A tyrosine in a surface loop offers a binder a broad aromatic face at this site on a small-conductance mechanosensitive channel from Paracoccaceae. The binder is a helical miniprotein of 90 residues. All the structures and binding changes here come from computation, not experiment.

Target sequence: MPNSEIWNQVITNYSVYDTRRAEWTFGVGYGSNLAEAERVIRDTILSDERSKTEPEPFIQVNNLGESSVDFLVRVWVSSADHFQYQADMKRKVKEALDANGIEIPFPARTLYQVGPE

Starting binder: SEAKELLKLIAALLDLIHKVRTDPKYAPKLSDSAVDKIRKALRKVIERYRAFKGTKEDDEERSKAAEEVREAIEEFESLLKAFMKEVDQQ

This is the structural model for those sequences.
């Protein structure tokens, strides 16, 4: 059997690697309330028990797309939850943004162009 | 980083636009012409930022591209301030 120091190192390393980072990009319209969009994303994440709070969720505007402001979101979860959490949370965040009136850009539109052409 | 700094400035402008569009003092005064001017100025900011992001970090042109973003931001701020001042005088 390994000595206690080696075993403790193995346990510590395994514990560190028992989590995985979930990551998404969420686009919102350029006319959106960005502070409220960030709040909605954060509240949705923190309402899910699988979301780790250490490290803290990362939520920031990270890019300006052709028709969207793109938030980069990173959250740590257990490795066992990672797959289902990514699928679930993508939907939950999109639905929460919709429910709070945050504009979601439509594909194939010019900047700020909405309605019939 | 300069990219993050510029993003913060642009996000603040987007927040300001949102406040103007939803404020009962300013929102009813946004004519189609004022909206078009705001859209054009914002498009210029976004296009210049995307061009800046397309430069490599060690590119000599990156500093010039960043300055062009800042110029577009200042033009946009001036446009919004002029609109708000015009409304405040009514």
């Amino acid at each position: 059997m390994p000595n206690s120091e080696i075993w403790n190192q193995v346990i510590t390393n395994y514990s560190v690697y028992d989590t995985r980072r979930a990551e998404w990009t969420f686009g919102v319209g350029y006319g959106s309330n960005l502070a409220e969009a960030e709040r909605v994303i954060r509240d949705t994440i923190l309402s899910d028990e699988r979301s780790k709070t250490e490290p803290e969720p990362f939520i920031q505007v990270n890019n300006l797309g052709e028709s969207s402001v793109d938030f980069l979101v990173r959250v740590w979860v257990s490795s066992a939850d990672h797959f289902q959490y990514q699928a679930d949370m993508k939907r939950k965040v999109k639905e929460a943004l919709d429910a709070n009136g945050i504009e979601i850009p439509f594909p194939a539109r010019t900047l700020y162009q909405v309605g019939p052409e | 980083s300069e990219a993050k700094e510029l993003l913060k400035l642009i996000a603040a402008l987007l927040d300001l636009i949102h406040k103007v569009r939803t404020d009962p003092k300013y929102a009813p005064k946004l004519s189609d012409s004022a909206v078009d001017k705001i859209r054009k100025a914002l498009r210029k900011v976004i296009e210049r930022y995307r061009a800046f992001k397309g430069t490599k970090e060690d590119d000599e042109e990156r500093s010039k591209a960043a300055e062009e973003v800042r110029e577009a931001i200042e033009e946009f701020e001036s446009l919004l301030k002029a609109f708000m001042k015009e409304v405040d005088q009514q």

At the start, the binder's Leu14 and Ile46 rest against that tyrosine, the target's Tyr30, while its Leu7, Ile10 and Tyr49 gather around the target's Leu64. Each mutant is built on the baseline, the best design so far. Substitutions always refer to the binder.

## Mutant 1: positions 12 and 19

With A12S + K19Y, computed binding goes up. Neither helix 1 position holds a lasting contact, before or after. The binder resettles, bringing its Ile17, Arg21 and Arg39 against the target's Phe106, so any benefit seems indirect. Both substitutions enter the baseline.

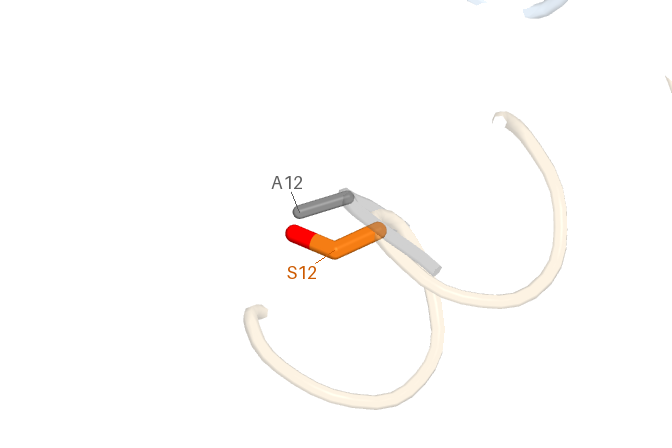
A12S, with no target residue near enough to draw; close-ups show old side chains in gray, new ones in orange and target residues in blue. In every panel, a dashed line is a polar contact in that particular model; the description keeps to bonds found in a majority of the models.

## Mutant 2: positions 8 and 18

K8R + H18Y is predicted to bind more tightly. Position 8 stays off the interface. His18 lay against the target's Asn33, and the larger Tyr18 covers Ser32 as well, while the binder shifts and its Ile17 and Arg39 leave Phe106. Broader coverage of the loop may explain the gain. Both substitutions are kept.

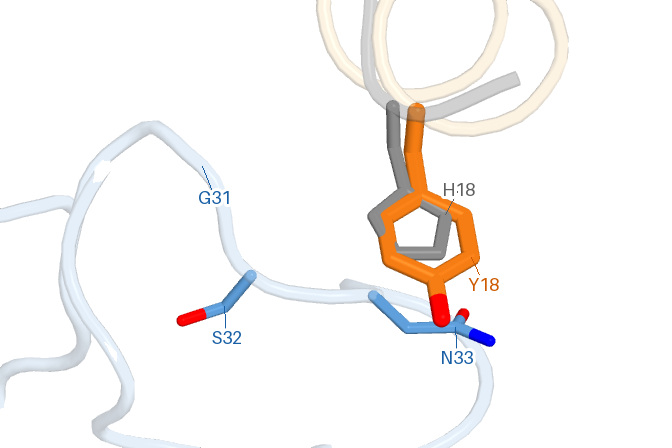
H18Y beside the target's Gly31, Ser32 and Asn33.

## Mutant 3: positions 21, 39 and 46

R21T + R39N + I46V is expected to hurt badly. In the baseline, Arg21 hydrogen-bonds to the backbone of the target's Gly31, Arg39 grazes Val114 and Ile46 meets Tyr30. All three side chains shrink and the binder can no longer be placed reliably, leaving the cause unresolved.

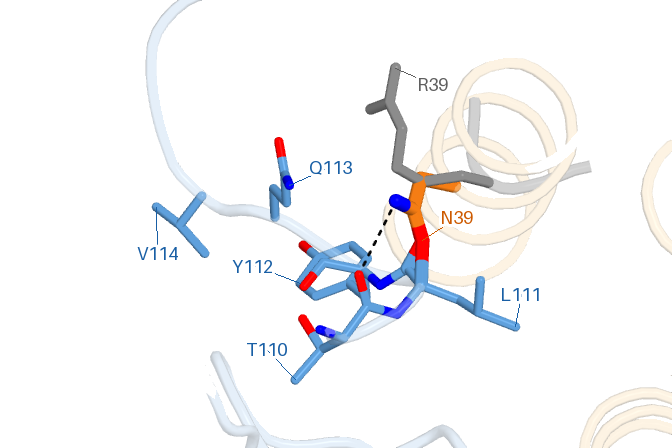
R39N near the target's Thr110 through Val114.

## Mutant 4: position 21

Computed binding goes down sharply with R21Y. The ring lies against the target's Phe106 but gives up arginine's hydrogen bond to Gly31, and the binder's Arg50 loses touch with Gly65. The aromatic contact apparently cannot make up for these losses.

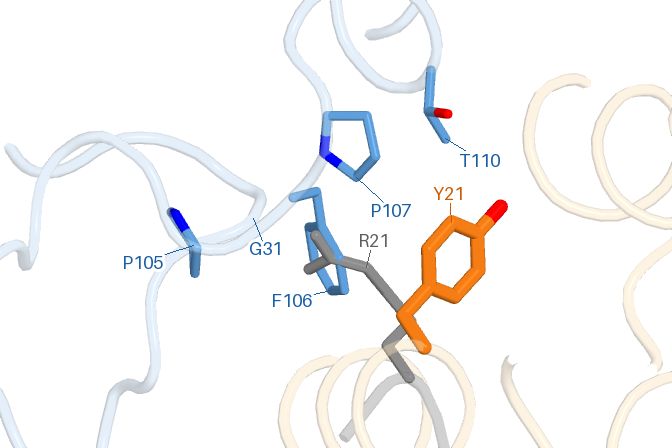
R21Y with the target's Gly31, Pro105, Phe106, Pro107 and Thr110.

## Mutant 5: positions 18 and 43

Y18H + R43V is predicted to bind more weakly. His18 keeps the target's Ser32 and Asn33 and adds a hydrogen bond to the Gly31 backbone, while Val43 loses arginine's faint contact with Gly115. The binder moves, and its Arg39 meets Leu111. The contacts do not clearly explain the decline.

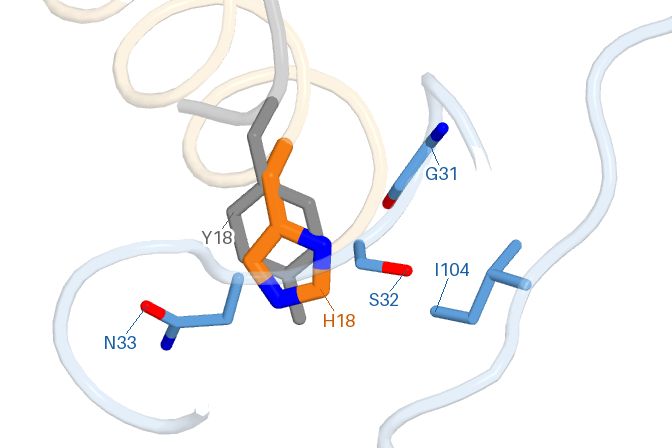
Y18H with the target's Gly31, Ser32, Asn33 and Ile104.

## Mutant 6: positions 18 and 42

For Y18L + L42K, computed binding goes down steeply, and no trustworthy complex emerges. The pair removes the ring lying over the target's Ser32 and Asn33 and puts a charge in helix 2 where Leu42 brushed Tyr30. Either could be responsible.

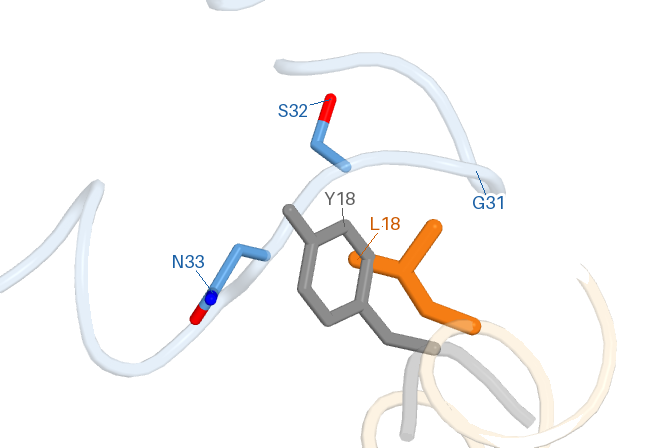
Y18L beside the target's Gly31, Ser32 and Asn33.

## Mutant 7: position 7

L7E alone is expected to hurt severely. Leu7, in helix 1, lies along the target's strand from Val61 to Leu64; with glutamate, the binder finds no convincing placement. Burying a carboxylate against that valine and leucine would strip away its water with little in return.

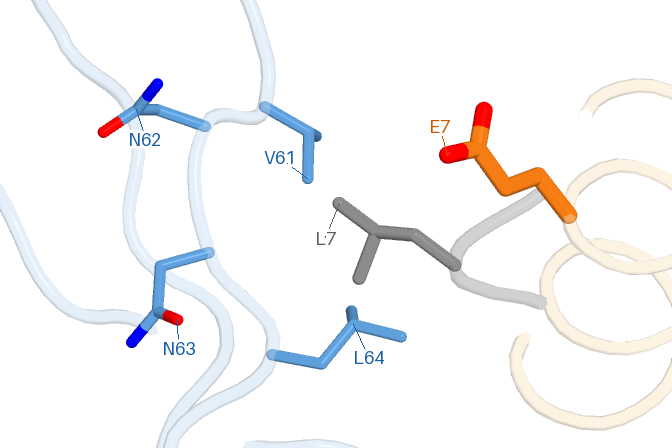
L7E against the target's Val61, Asn62, Asn63 and Leu64.

## Mutant 8: positions 7 and 15

The L7Q + D15I mutant is predicted to bind far more weakly, and its position on the target is again uncertain. Asp15 only skimmed the target's Leu34 and Ala35, whereas Leu7 covered the strand. Glutamine is neutral, hinting that polarity itself is unwelcome at position 7, though D15I may contribute.

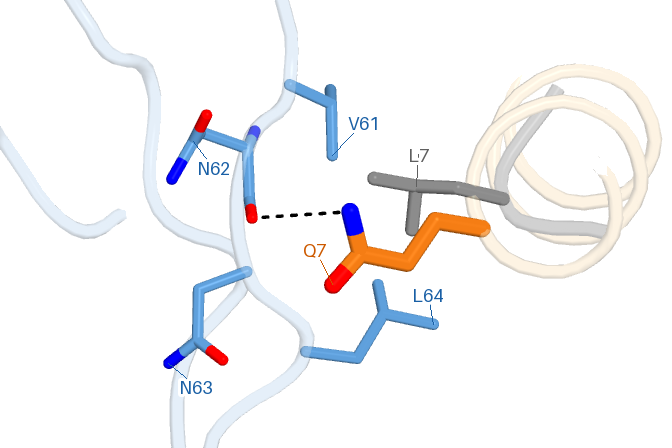
L7Q against the target's Val61, Asn62, Asn63 and Leu64.

## Mutant 9: position 42

L42W sends computed binding down a long way. Leu42 makes only glancing contact with the target's Tyr30, yet tryptophan leaves no dependable model of the complex. Its rigid double ring is probably too bulky for this space.

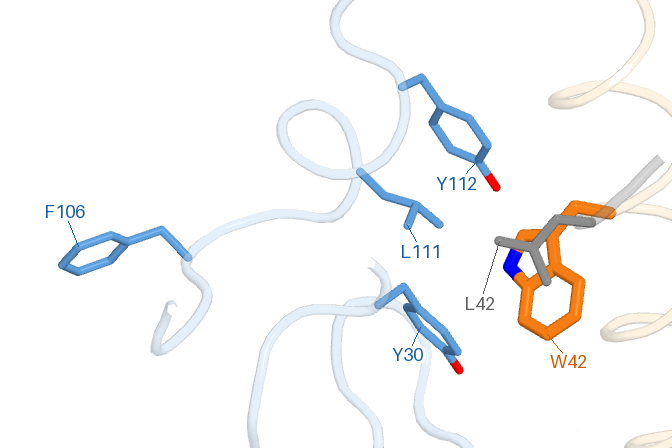
L42W among the target's Tyr30, Phe106, Leu111 and Tyr112.

## Mutant 10: position 17

I17R is expected to help. Ile17, in helix 1, had no persistent partner, but arginine reaches the backbone of the target's Tyr30 and hydrogen-bonds to it. A long donor suits a loop with exposed carbonyls. The binder readjusts and its Arg21 releases Gly31, so that bond appears dispensable here. Arg17 joins the baseline.

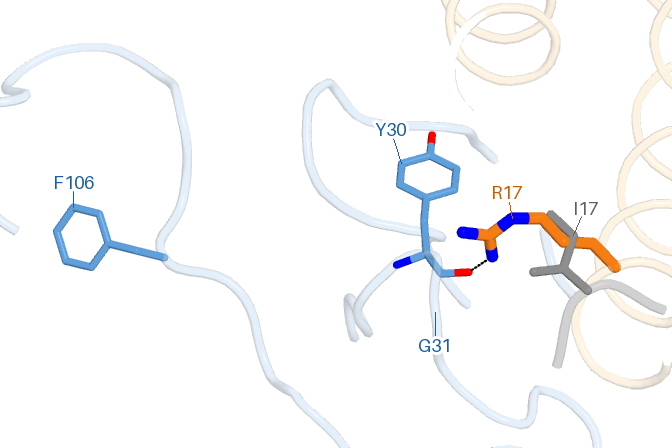
I17R with the target's Tyr30, Gly31 and Phe106.

## Mutant 11: position 46

I46V leaves computed binding essentially unchanged. Valine still meets the target's Tyr30 and, along with the binder's Leu42 and Arg43, now touches Pro116. A smaller branched hydrophobe seems sufficient, making I46V an unlikely sole cause of mutant 3's result. The baseline keeps isoleucine.

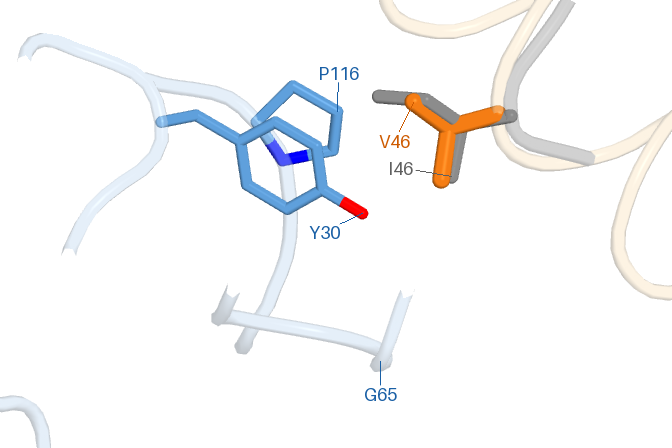
I46V with the target's Tyr30, Gly65 and Pro116.

## Mutant 12: positions 11 and 46

A11P + I46D is predicted to bind much more weakly. Ala11 grazed the target's Leu34; Pro11 reaches Val61, but proline tends to distort a helix. Asp46 abandons Tyr30, plausibly because its charge prefers water. The binder's Lys53 gains a hydrogen bond to Asn63, while its Arg50 leaves Gly65. Both substitutions are suspects.

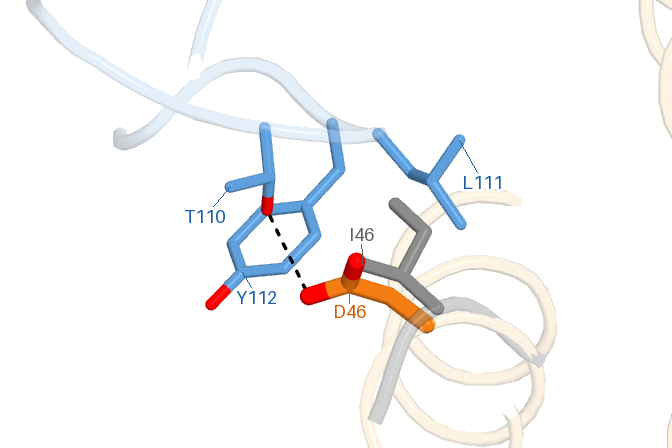
I46D near the target's Thr110, Leu111 and Tyr112, with the old binder overlaid on the new pose.

## Mutant 13: positions 11, 42 and 85

Computed binding goes up with A11V + L42M + K85R. Val11 reaches the target's Val61 without proline's backbone strain. Met42 settles against Tyr30, where leucine had no consistent contact, perhaps because a slim, flexible chain fits where tryptophan could not. Position 85, in helix 3, stays clear of the target. All three are carried forward, their separate shares unknown.

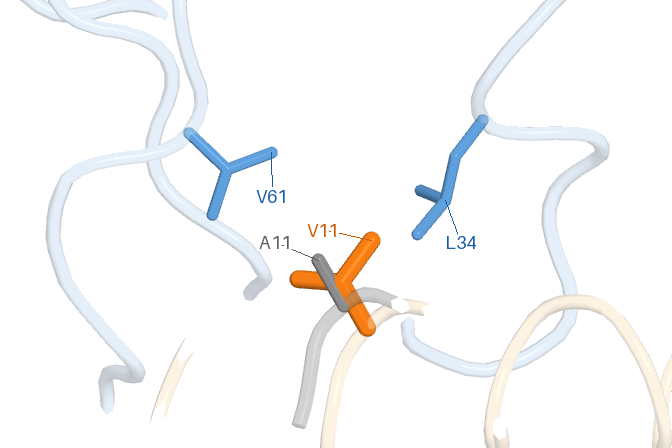
A11V with the target's Leu34 and Val61.

## Mutant 14: positions 18, 46 and 50

Y18S + I46L + R50H is expected to hurt greatly. Ser18 retains the target's Asn33 but loses Ser32. Leu46 still meets Tyr30, though the binder's Met42 no longer does. His50 keeps arginine's hydrogen bond to the Leu64 backbone and contact with Leu64 and Gly65, but misses Glu66. Thinner coverage may outweigh the bond that the binder's Arg17 regains with Tyr30.

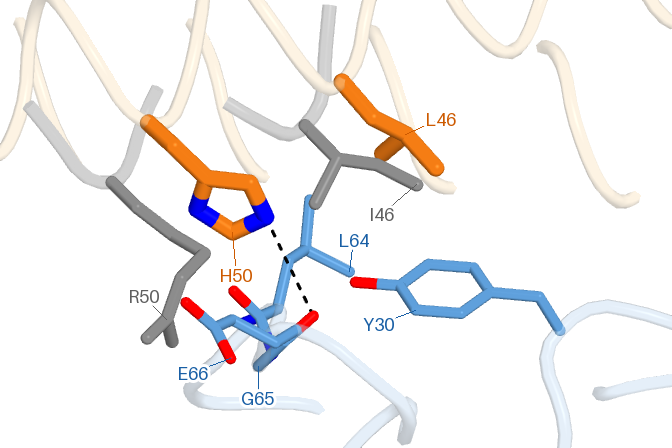
R50H and I46L with the target's Tyr30, Leu64, Gly65 and Glu66.

## Mutant 15: positions 46 and 50

With I46Q + R50M, the binder is predicted to bind more weakly. Gln46 stays on the target's Tyr30 and hydrogen-bonds to the Gly65 and Glu66 backbone, and the binder's Arg39 picks up Glu117. Met50, however, cannot donate arginine's hydrogen bond and only skims Leu64 through Glu66, which may be the greater cost.

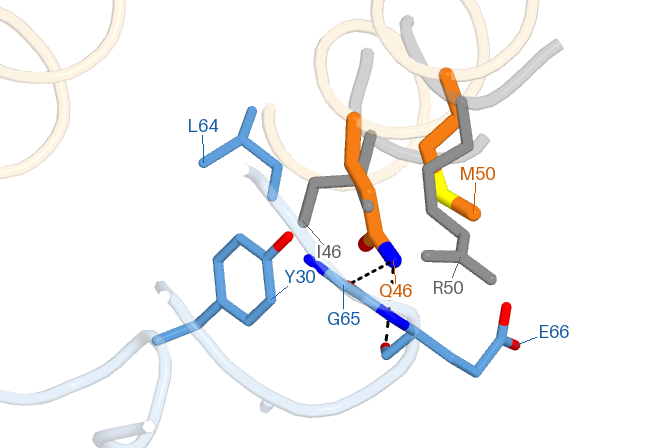
I46Q and R50M with the target's Tyr30, Leu64, Gly65 and Glu66.

## Mutant 16: position 17

R17K is expected to make little difference. In the current baseline, Arg17 merely brushes the target's Tyr30 and Gly31, while lysine hydrogen-bonds to the Tyr30 backbone. Either long, positive side chain seems to serve, and arginine stays.

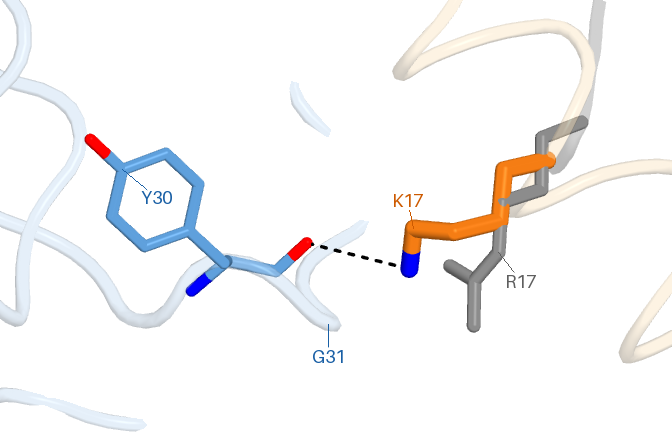
R17K with the target's Tyr30 and Gly31.

## Mutant 17: positions 15 and 50

D15V + R50Y drives computed binding down markedly. Val15 grazes the target's Leu34 just as aspartate did. Tyr50 loses the backbone hydrogen bond and the Gly65 and Glu66 contacts, keeping only a light touch on Leu64. That points toward position 50, without isolating it.

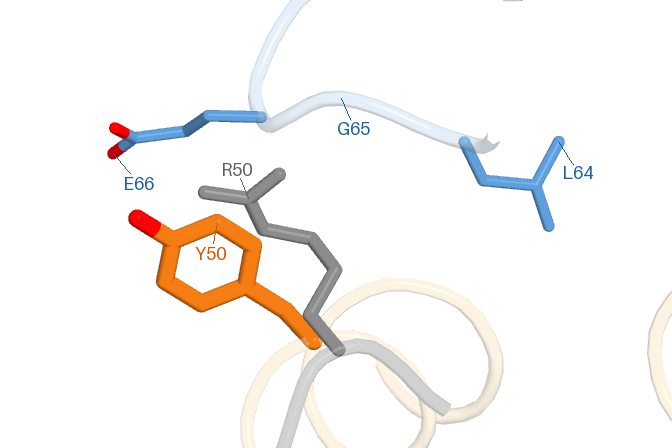
R50Y with the target's Leu64, Gly65 and Glu66.

## What the target wants

The best design is mutant 13, carrying K8R + A11V + A12S + I17R + H18Y + K19Y + L42M + K85R. It is predicted to bind far more tightly than the start, through a confidently modelled interface.

Final binder: SEAKELLRLIVSLLDLRYYVRTDPKYAPKLSDSAVDKIRKAMRKVIERYRAFKGTKEDDEERSKAAEEVREAIEEFESLLKAFMREVDQQ

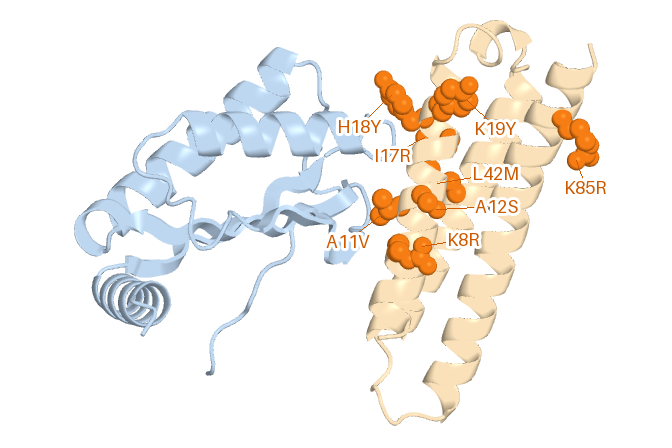
The final complex, with the target in pale blue, the binder in pale orange and side chains changed from the start as orange spheres.

The predictions favor nonpolar cover for two target patches. The strand from Val61 to Leu64 takes the binder's Leu7, Ile10, Val11 and Tyr49. The target's Tyr30 takes Leu14, which also meets Leu34, along with a flexible Met42 and isoleucine or valine at position 46.

Around these patches, the predictions favor long donors that reach loop backbone: arginine or lysine at binder position 17, Arg43 toward the target's Glu66, and Arg50 toward its Leu64. Tyrosine at binder position 18 appears to suit the target's Ser32 and Asn33.

They argue most directly against glutamate at binder position 7, tyrosine at 21 and tryptophan at 42. Less certainly, because other substitutions came along, they advise against glutamine at 7, proline at 11, charge at 42 or 46, and replacing Tyr18 or Arg50.